Q: The target site has a leucine on a short helix, just past a loop rich in aspartates. The protein is UPF0250 protein NOR51B_2089 from Gammaproteobacteria, and the binder is an antibody Fv.

Target: MSPQDPPKIEFPCPYPIKVVGRAGEALEVAIIEIFTRHADDFDQSLMQVRASRAGTFVSITIVIEATGSDQLSALHEDLMATGLVSMVI

Starting binder: VH: EVQLVESGGGLVQPGGSLRLSCVASGFTFSDFQMNWVRQAPGKGLEWLSYIRKSGSIIYYADSVKGRFTISRDNAKNSMYLQMNSLRAEDTAVYYCVRRDGRGSRDPDDEPINSWGQGTLVTVSS VL: DIVMTQSPLSLPVTPGEPASISCRSSQSVVRNGRNLLDWYLQKPGQSPQLLIYLASNRASGVPDRFSGSGSGTDFTLKISRVEAEDVGVYYCMQLIIPMTFGQGTRLEIK

The predicted pose of the binder on its target:
């Protein structure tokens, strides 16, 4: 749980999530598996992948229709638990 | 029988506005994301916009971002494209397109792909 | 944006002979091991129709003389024996938002 309260969000809403991790197929597979479990309408064609200038890290941005704060917390928790993700924004 | 029928095309002056409609039948419209694609006379295809099932997630091509607005009314089985600040280069046939998901290697999961007949928009002085 | 480049842009073919169309993307179109790339045919006066989905899978009703191959950034559509009904413009399309098409390859009978 974030120490500062987020703005009041009315669900469902479009919600962008940015995942930063080391570049590789394993990261992408894990992200797709996790988002498929937690987002009913997840579409991998919407994944925007950007590499760092050295190519070592990637930023993957996905917009979902968020249904609640519990969903977002579970997503965050599963992403961090992979050991492949440096940051979730 | 699946049908996508576009309407609302016509002649408009530069700087003008036009609203296109796409009416769907023969399938559960609210289950599908939808797209607009255009084709200038004698030219190739250009993807313009994407809208998710509920209408909450929307994307635009850079060429139309800020000028065009996609929307849908699932109760009316309809999708819309509001086109503002029209330019000569917006002259094209506009297609309503259903392309679901990604399909799979399972032949029974082939992606559904449906195109309307198109509606012509001409932007000319 | 991912730029899709087709070659050739014009393809005159003798009936019964093979044809091959190349499509290259400026970035990988692979997500989760799938090539997010379709091939379409637009016959004269018609809306485009799906031929090949996800690089290599023939859509229903498409003759087996059509095949797709490739991965990553390089894709090929082949027609083993061109027939008169194959005339039209062929487009590749990548499915990552923002979606983009190749320029089209016009196939004509010599």
């Amino acid at each position: 749980m974030s120490p500062q309260d987020p703005p009041k969000i009315e669900f469902p809403c479009p919600y962008p999530i940015k995942v930063v991790g080391r570049a590789g197929e394993a990261l992408e597979v894990a992200i797709i598996e996790i988002f498929t479990r937690h987002a009913d309408d997840f579409d991998q064609s919407l994944m925007q992948v950007r590499a760092s200038r050295a190519g070592t890290f990637v930023s993957i941005t996905i917009v979902i229709e968020a249904t609640g704060s519990d969903q977002l917390s579970a997503l965050h928790e599963d992403l961090m638990a992979t050991g492949l993700v440096s940051m979730v924004i | 029988e699946v049908q996508l029928v576009e309407s609302g095309g016509g002649l408009v002056q530069p700087g003008g506005s036009l609203r296109l409609s796409c009416v769907a039948s023969g399938f559960t419209f609210s289950d599908f994301q939808m797209n607009w694609v255009r084709q200038a006379p004698g030219k190739g295809l250009e993807w313009l916009s994407y809208i998710r099932k509920s209408g909450s997630i929307i994307y635009y091509a850079d060429s139309v971002k800020g000028r065009f607005t996609i929307s849908r009314d699932n109760a009316k089985n309809s999708m819309y494209l509001q086109m503002n600040s029209l330019r000569a280069e917006d002259t094209a046939v506009y297609y309503c397109v259903r392309r679901d998901g990604r399909g799979s290697r399972d032949p029974d999961d082939e992606p559904i792909n449906s195109w309307g007949q198109g509606t012509l928009v001409t932007v000319s002085s | 944006d991912i730029v899709m480049t087709q070659s050739p842009l014009s393809l005159p073919v003798t009936p019964g002979e093979p044809a091959s169309i190349s499509c290259r993307s400026s970035q990988s179109v692979v997500r989760n091991g799938r090539n997010l790339l379709d091939w379409y045919l637009q016959k004269p006066g018609q809306s485009p129709q799906l031929l090949i989905y996800l690089a290599s899978n023939r859509a229903s009703g498409v003759p087996d003389r059509f095949s797709g191959s490739g991965s990553g950034t390089d894709f090929t559509l082949k027609i083993s024996r061109v027939e008169a009904e194959d005339v039209g413009v062929y487009y590749c399309m990548q499915l990552i938002i923002p979606m983009t098409f190749g320029q089209g390859t016009r196939l004509e009978i010599k």

How do they meet?

A: All structures and binding outcomes here come from prediction, not measurement. Numbering is sequential along each chain. That leucine, target L46, lies against heavy Y50, heavy Y59 and light I97. Heavy CDR-H2 also reaches target D41, D43 and E65, while light CDR-L1 meets target E28 and I32.

Q: Heavy S56 hydrogen-bonds to target E65, and light P98 grazes target Q48. What is your best estimate for heavy S56R with light P98R?

A: Binding weakens, by this estimate. The mutant has no reliable pose to inspect. Arginine could pair with glutamate, but may be too long for the serine's place. Either edit could be responsible.

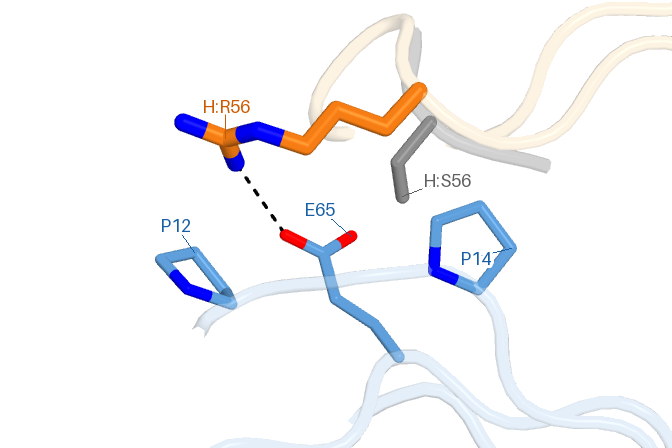
Heavy S56R near target P12, P14 and E65, with the old side chain gray, the new one orange and target residues blue. Only one of the repeated predictions is pictured each time, with dashes for its possible hydrogen bonds; the description keeps to bonds found in a majority of the models.

Q: Light L95 and I96 both brush target S45, and I96 also skims M47 and Q48. Should I expect light L95T/I96Y to bind better or worse than the parent sequence?

A: Neither; it is predicted to be about the same. Light Y96 rests against target S45, and heavy R52 trades its salt bridge with target D43 for a backbone bond to V63. Light R31 loses target M47. Gains and losses may cancel, and the parent sequence stays.

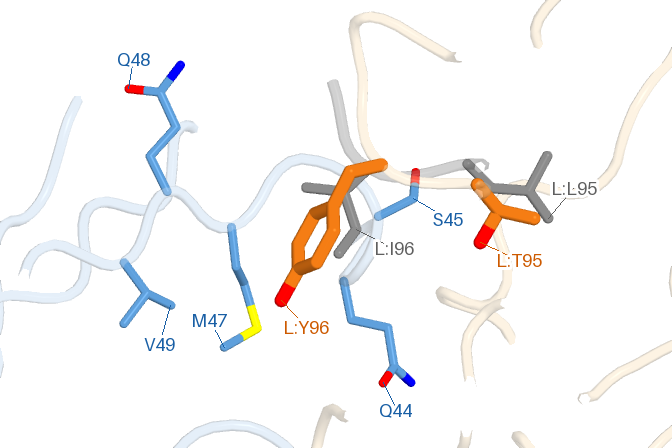
Light L95T/I96Y beside target Q44, S45, M47, Q48 and V49.

Q: Light R31 forms a salt bridge with target E28, bonds to the M47 backbone and lies against M47 and V49. Is light R31K an upgrade?

A: No, it is a predicted downgrade, with no dependable pose. Lysine keeps the charge, so charge alone seems insufficient. Arginine's flat, branched tip can donate hydrogen bonds in more directions.

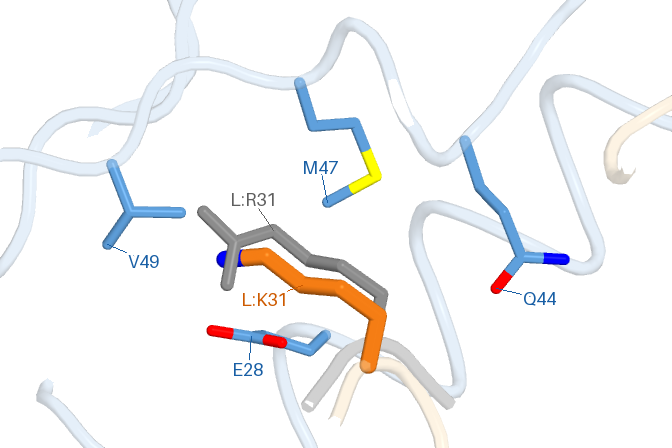
Light R31K among target E28, Q44, M47 and V49.

Q: Heavy S56 bonds to target E65, and heavy Y59 leans on target L46. Which direction does binding move with heavy S56G/Y59L?

A: Downward, in the prediction, and the pose is uncertain. Glycine removes a hydroxyl and leucine removes a broad ring. Either loss could matter.

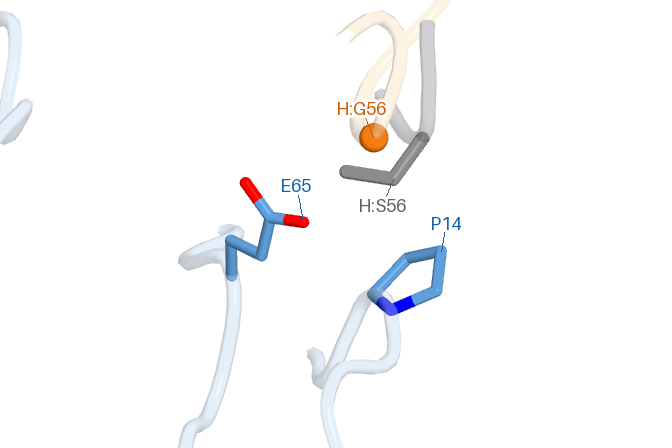
Heavy S56G near target P14 and E65.

Q: Heavy I57 sits against the target strand at V63, I64 and E65, while light P98 just reaches target Q48. True or false: heavy I57V with light P98F strengthens binding.

A: False; predicted binding gets weaker, and no trustworthy pose emerges. Valine may cover the strand less fully, or replacing proline may disturb CDR-L3. This mutant cannot separate the two.

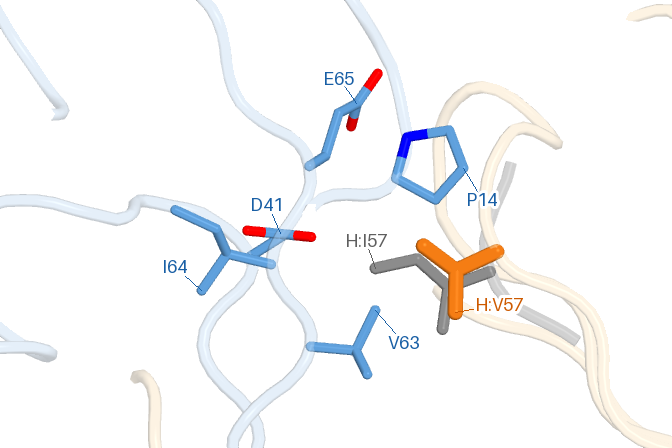
Heavy I57V with target P14, D41, V63, I64 and E65.

Q: Back to light R31, which spans target E28, M47 and V49. Does light R31Y strengthen, weaken or preserve binding?

A: It weakens it, by this estimate, leaving the pose unresolved. Tyrosine offers a flat surface without the charge, while lysine offers charge without the shape. The position may need both.

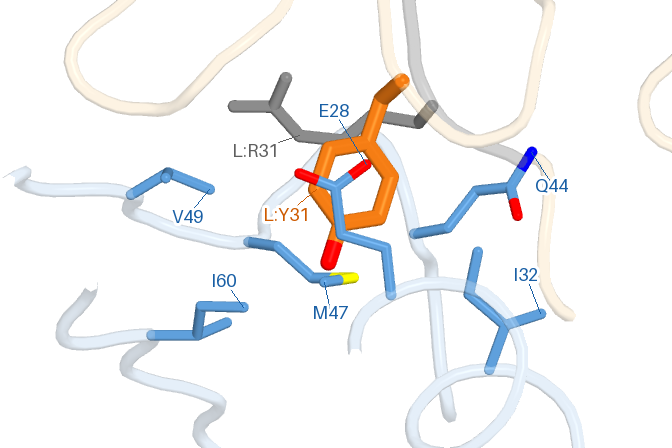
Light R31Y amid target E28, I32, Q44, M47, V49 and I60.

Q: Heavy Y59 touches target L46, and light I96 lightly meets target S45, M47 and Q48. I'm deciding whether to order heavy Y59I with light I96T. Better or worse?

A: Worse; predicted binding drops, with no convincing pose. Both mutants that put an aliphatic residue at heavy 59 fall behind, which hints that the ring matters, though each carries another edit.

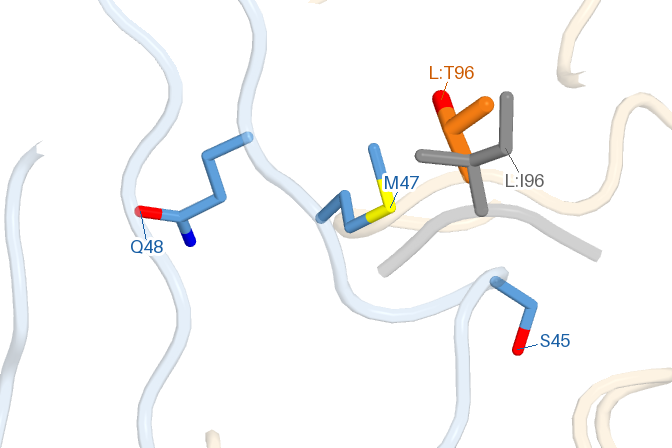
Light I96T beside target S45, M47 and Q48.

Q: Light P98 has only its glancing contact with target Q48. Is light P98Y alone an upgrade?

A: No, it is a predicted sideways move, so the parent sequence stays. The tyrosine only skims target L46 and Q48. Heavy K53 gains a backbone bond to target D40, but light I97 loses its backbone bond to target S45, among other exchanges. Since a ring is tolerated here, suspicion for the earlier drop shifts toward heavy I57V.

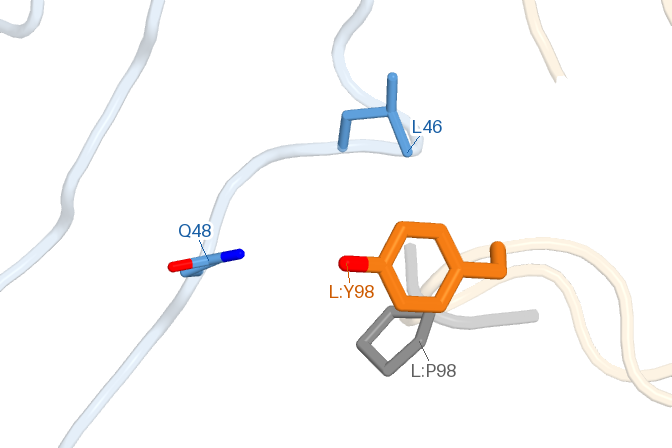
Light P98Y near target L46 and Q48.

Q: Heavy Y50 bonds to target D43 and touches L46, and light R31 pairs with target E28. Which way does binding move for heavy Y50E with light R31N?

A: Downward, as modelled, without a credible pose. Asparagine is short and neutral, and the other replacements of light R31 suggest that losing arginine could suffice. That leaves the effect of heavy Y50E unknown.

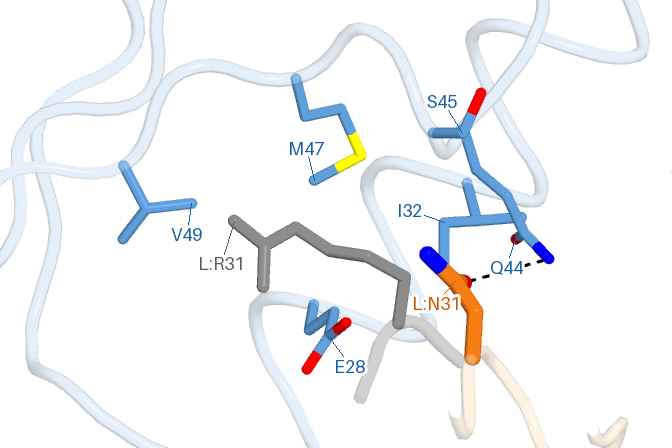
Light R31N with target E28, I32, Q44, S45, M47 and V49.

Q: Light M99, in CDR-L3, has no consistent contact with the target. True or false: light M99R strengthens binding.

A: True, predicted binding improves, and this becomes the parent sequence. The arginine only brushes target S45. Heavy R52 settles against target L46, while heavy Y59 leaves it and heavy Y50 loses its bond to D43. Those contacts hardly explain the gain, though positive charge may suit this acidic site.

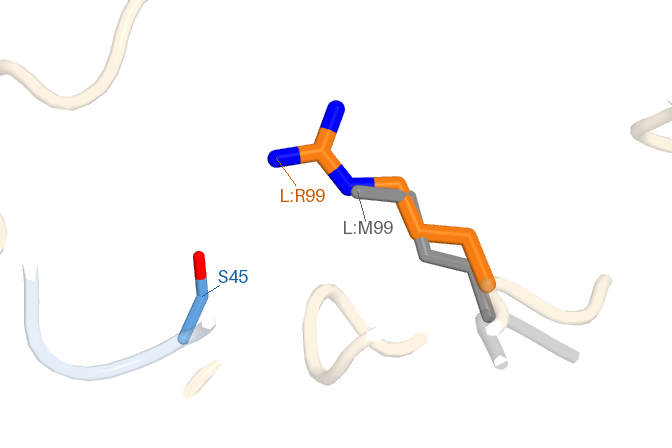
Light M99R next to target S45.

Q: Heavy Q33 grazes target D43, and heavy I58 makes no lasting contact. What is your estimate for heavy Q33N/I58K?

A: Binding strengthens, by this estimate, and both edits carry forward. Neither new residue holds a contact. Heavy Y59 returns to target L46 as heavy Y50 eases off it, and heavy K53 loses a salt bridge with target D40. Added positive charge may help again, but the contacts give no clear reason, and neither edit is isolated.

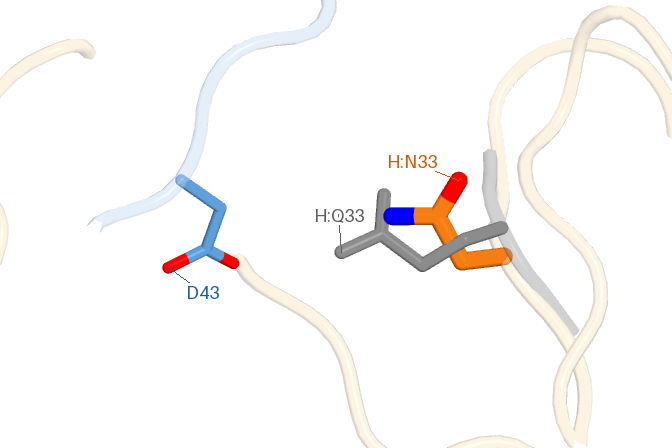
Heavy Q33N near target D43.

Q: Heavy R52 now bonds to the target D41 backbone, pairs with D43 and touches L46. Light L95 skims target S45. Would heavy R52H with light L95S bind better or worse?

A: Worse; predicted binding drops. The histidine keeps the D41 bond but loses D43 and L46, while the serine still skims S45. Heavy N33 and Y50 pick up target D43, but heavy S54 lets go of E65. A shorter, mostly neutral side chain probably serves the aspartates less well, although the light edit may contribute.

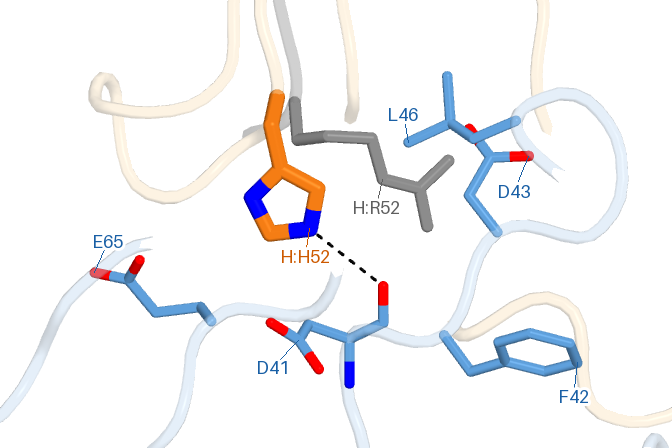
Heavy R52H with target D41, F42, D43, L46 and E65.

Q: In the parent sequence, heavy Y50 is now only faintly in contact with target D43 and L46. Is heavy Y50D an upgrade?

A: Yes, it is a predicted upgrade, and it is kept. The aspartate has no persistent target contact. Heavy K53 regains target D40 and light L36 meets target Q44, while heavy R52 loses its D41 backbone bond. An acid is a surprising fit near this acidic loop; removing the bulky ring may let the surfaces settle together.

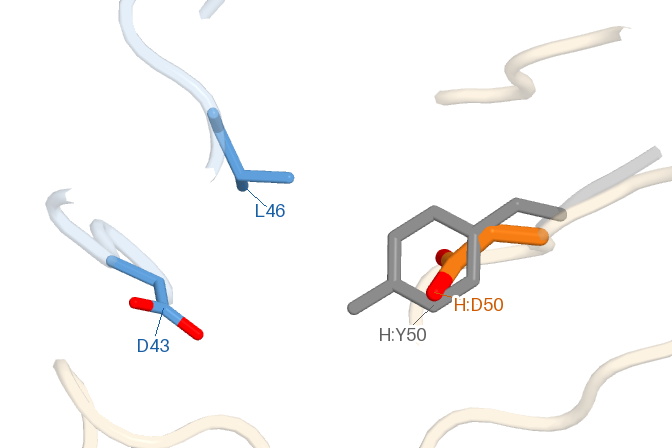
Heavy Y50D near target D43 and L46.

Q: Heavy G101 and D109 are in CDR-H3, and neither holds on to the target. Which direction does binding move with heavy G101P/D109P?

A: Upward, in the prediction, and both join the parent sequence. Heavy P109 rests on target S45, while P101 stays out of contact. Heavy R105 reaches target T36, heavy N33 bonds to D41 and heavy S56 meets P14. Prolines may stiffen the loop in a useful shape, and shedding an acid may reduce repulsion. The credit belongs to the pair.

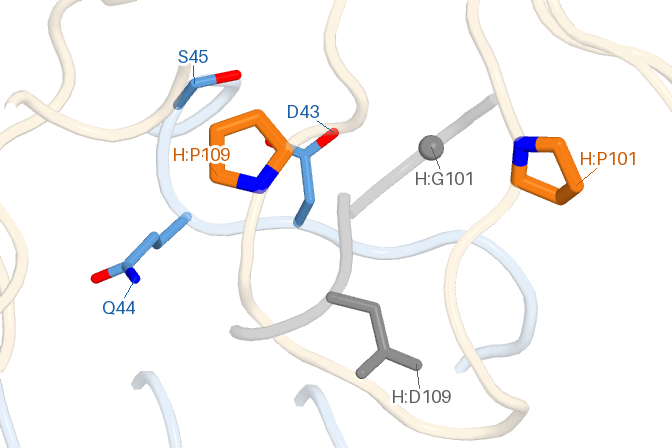
Heavy G101P/D109P near target D43, Q44 and S45, with the old binder laid onto the new pose.

Q: Light R31 now lies along target E28, Q44 and M47, bonding to the backbones of Q44 and M47. True or false: light R31W strengthens binding.

A: False; predicted binding gets far weaker. Tryptophan lies against target Q44, M47 and V49, but loses E28 and the backbone bonds. As with the other replacements, arginine's combination of reach, charge and hydrogen bonding seems hard to reproduce.

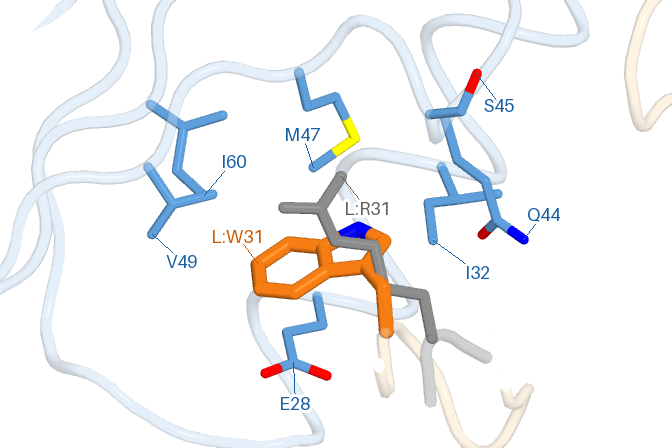
Light R31W among target E28, I32, Q44, S45, M47, V49 and I60.

Q: Which design is best overall?

A: The one with heavy Q33N/Y50D/I58K/G101P/D109P and light M99R. Its predicted binding is far better than the start's, and its modelled interface is confident.

Final binder: VH: EVQLVESGGGLVQPGGSLRLSCVASGFTFSDFNMNWVRQAPGKGLEWLSDIRKSGSIKYYADSVKGRFTISRDNAKNSMYLQMNSLRAEDTAVYYCVRRDPRGSRDPDPEPINSWGQGTLVTVSS VL: DIVMTQSPLSLPVTPGEPASISCRSSQSVVRNGRNLLDWYLQKPGQSPQLLIYLASNRASGVPDRFSGSGSGTDFTLKISRVEAEDVGVYYCMQLIIPRTFGQGTRLEIK

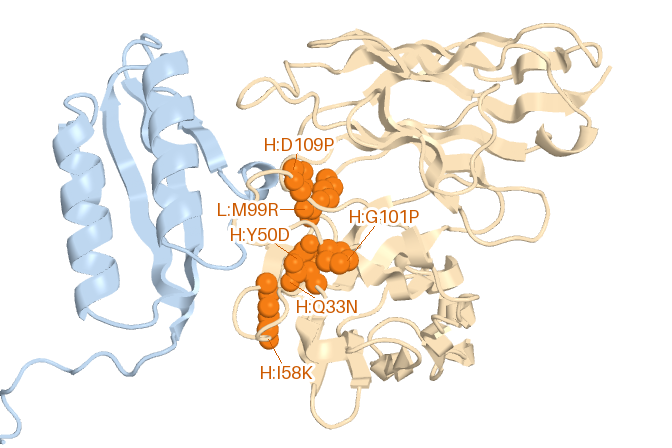
The final complex, with the target pale blue, the binder pale orange and changed side chains as orange spheres.

Q: What does this target want from a binder?

A: The predictions favor arginine at light 31, bonding to the backbone of target Q44 and M47, and positive side chains at heavy 52 and 53 facing target D40, D41 and D43. Heavy S54 and S56 supply small hydroxyls for target E65, heavy I57 covers the adjoining strand, and heavy Y59 and light I97 give target L46 nonpolar cover. Light R99 ends up bonded to target S45. They also favor a small residue at heavy 50 and a proline-rich CDR-H3, with heavy R105 bonding to the backbone of target T36, R37 and A39.

The clearest thing to avoid is replacing light R31, even with lysine. Changes at heavy 52, 56, 57 and 59 also look unfavorable, though that evidence comes only from paired edits. The predicted gains all come from positions with little or no initial grip at the time of the edit, so keep the main contacts and vary their surroundings.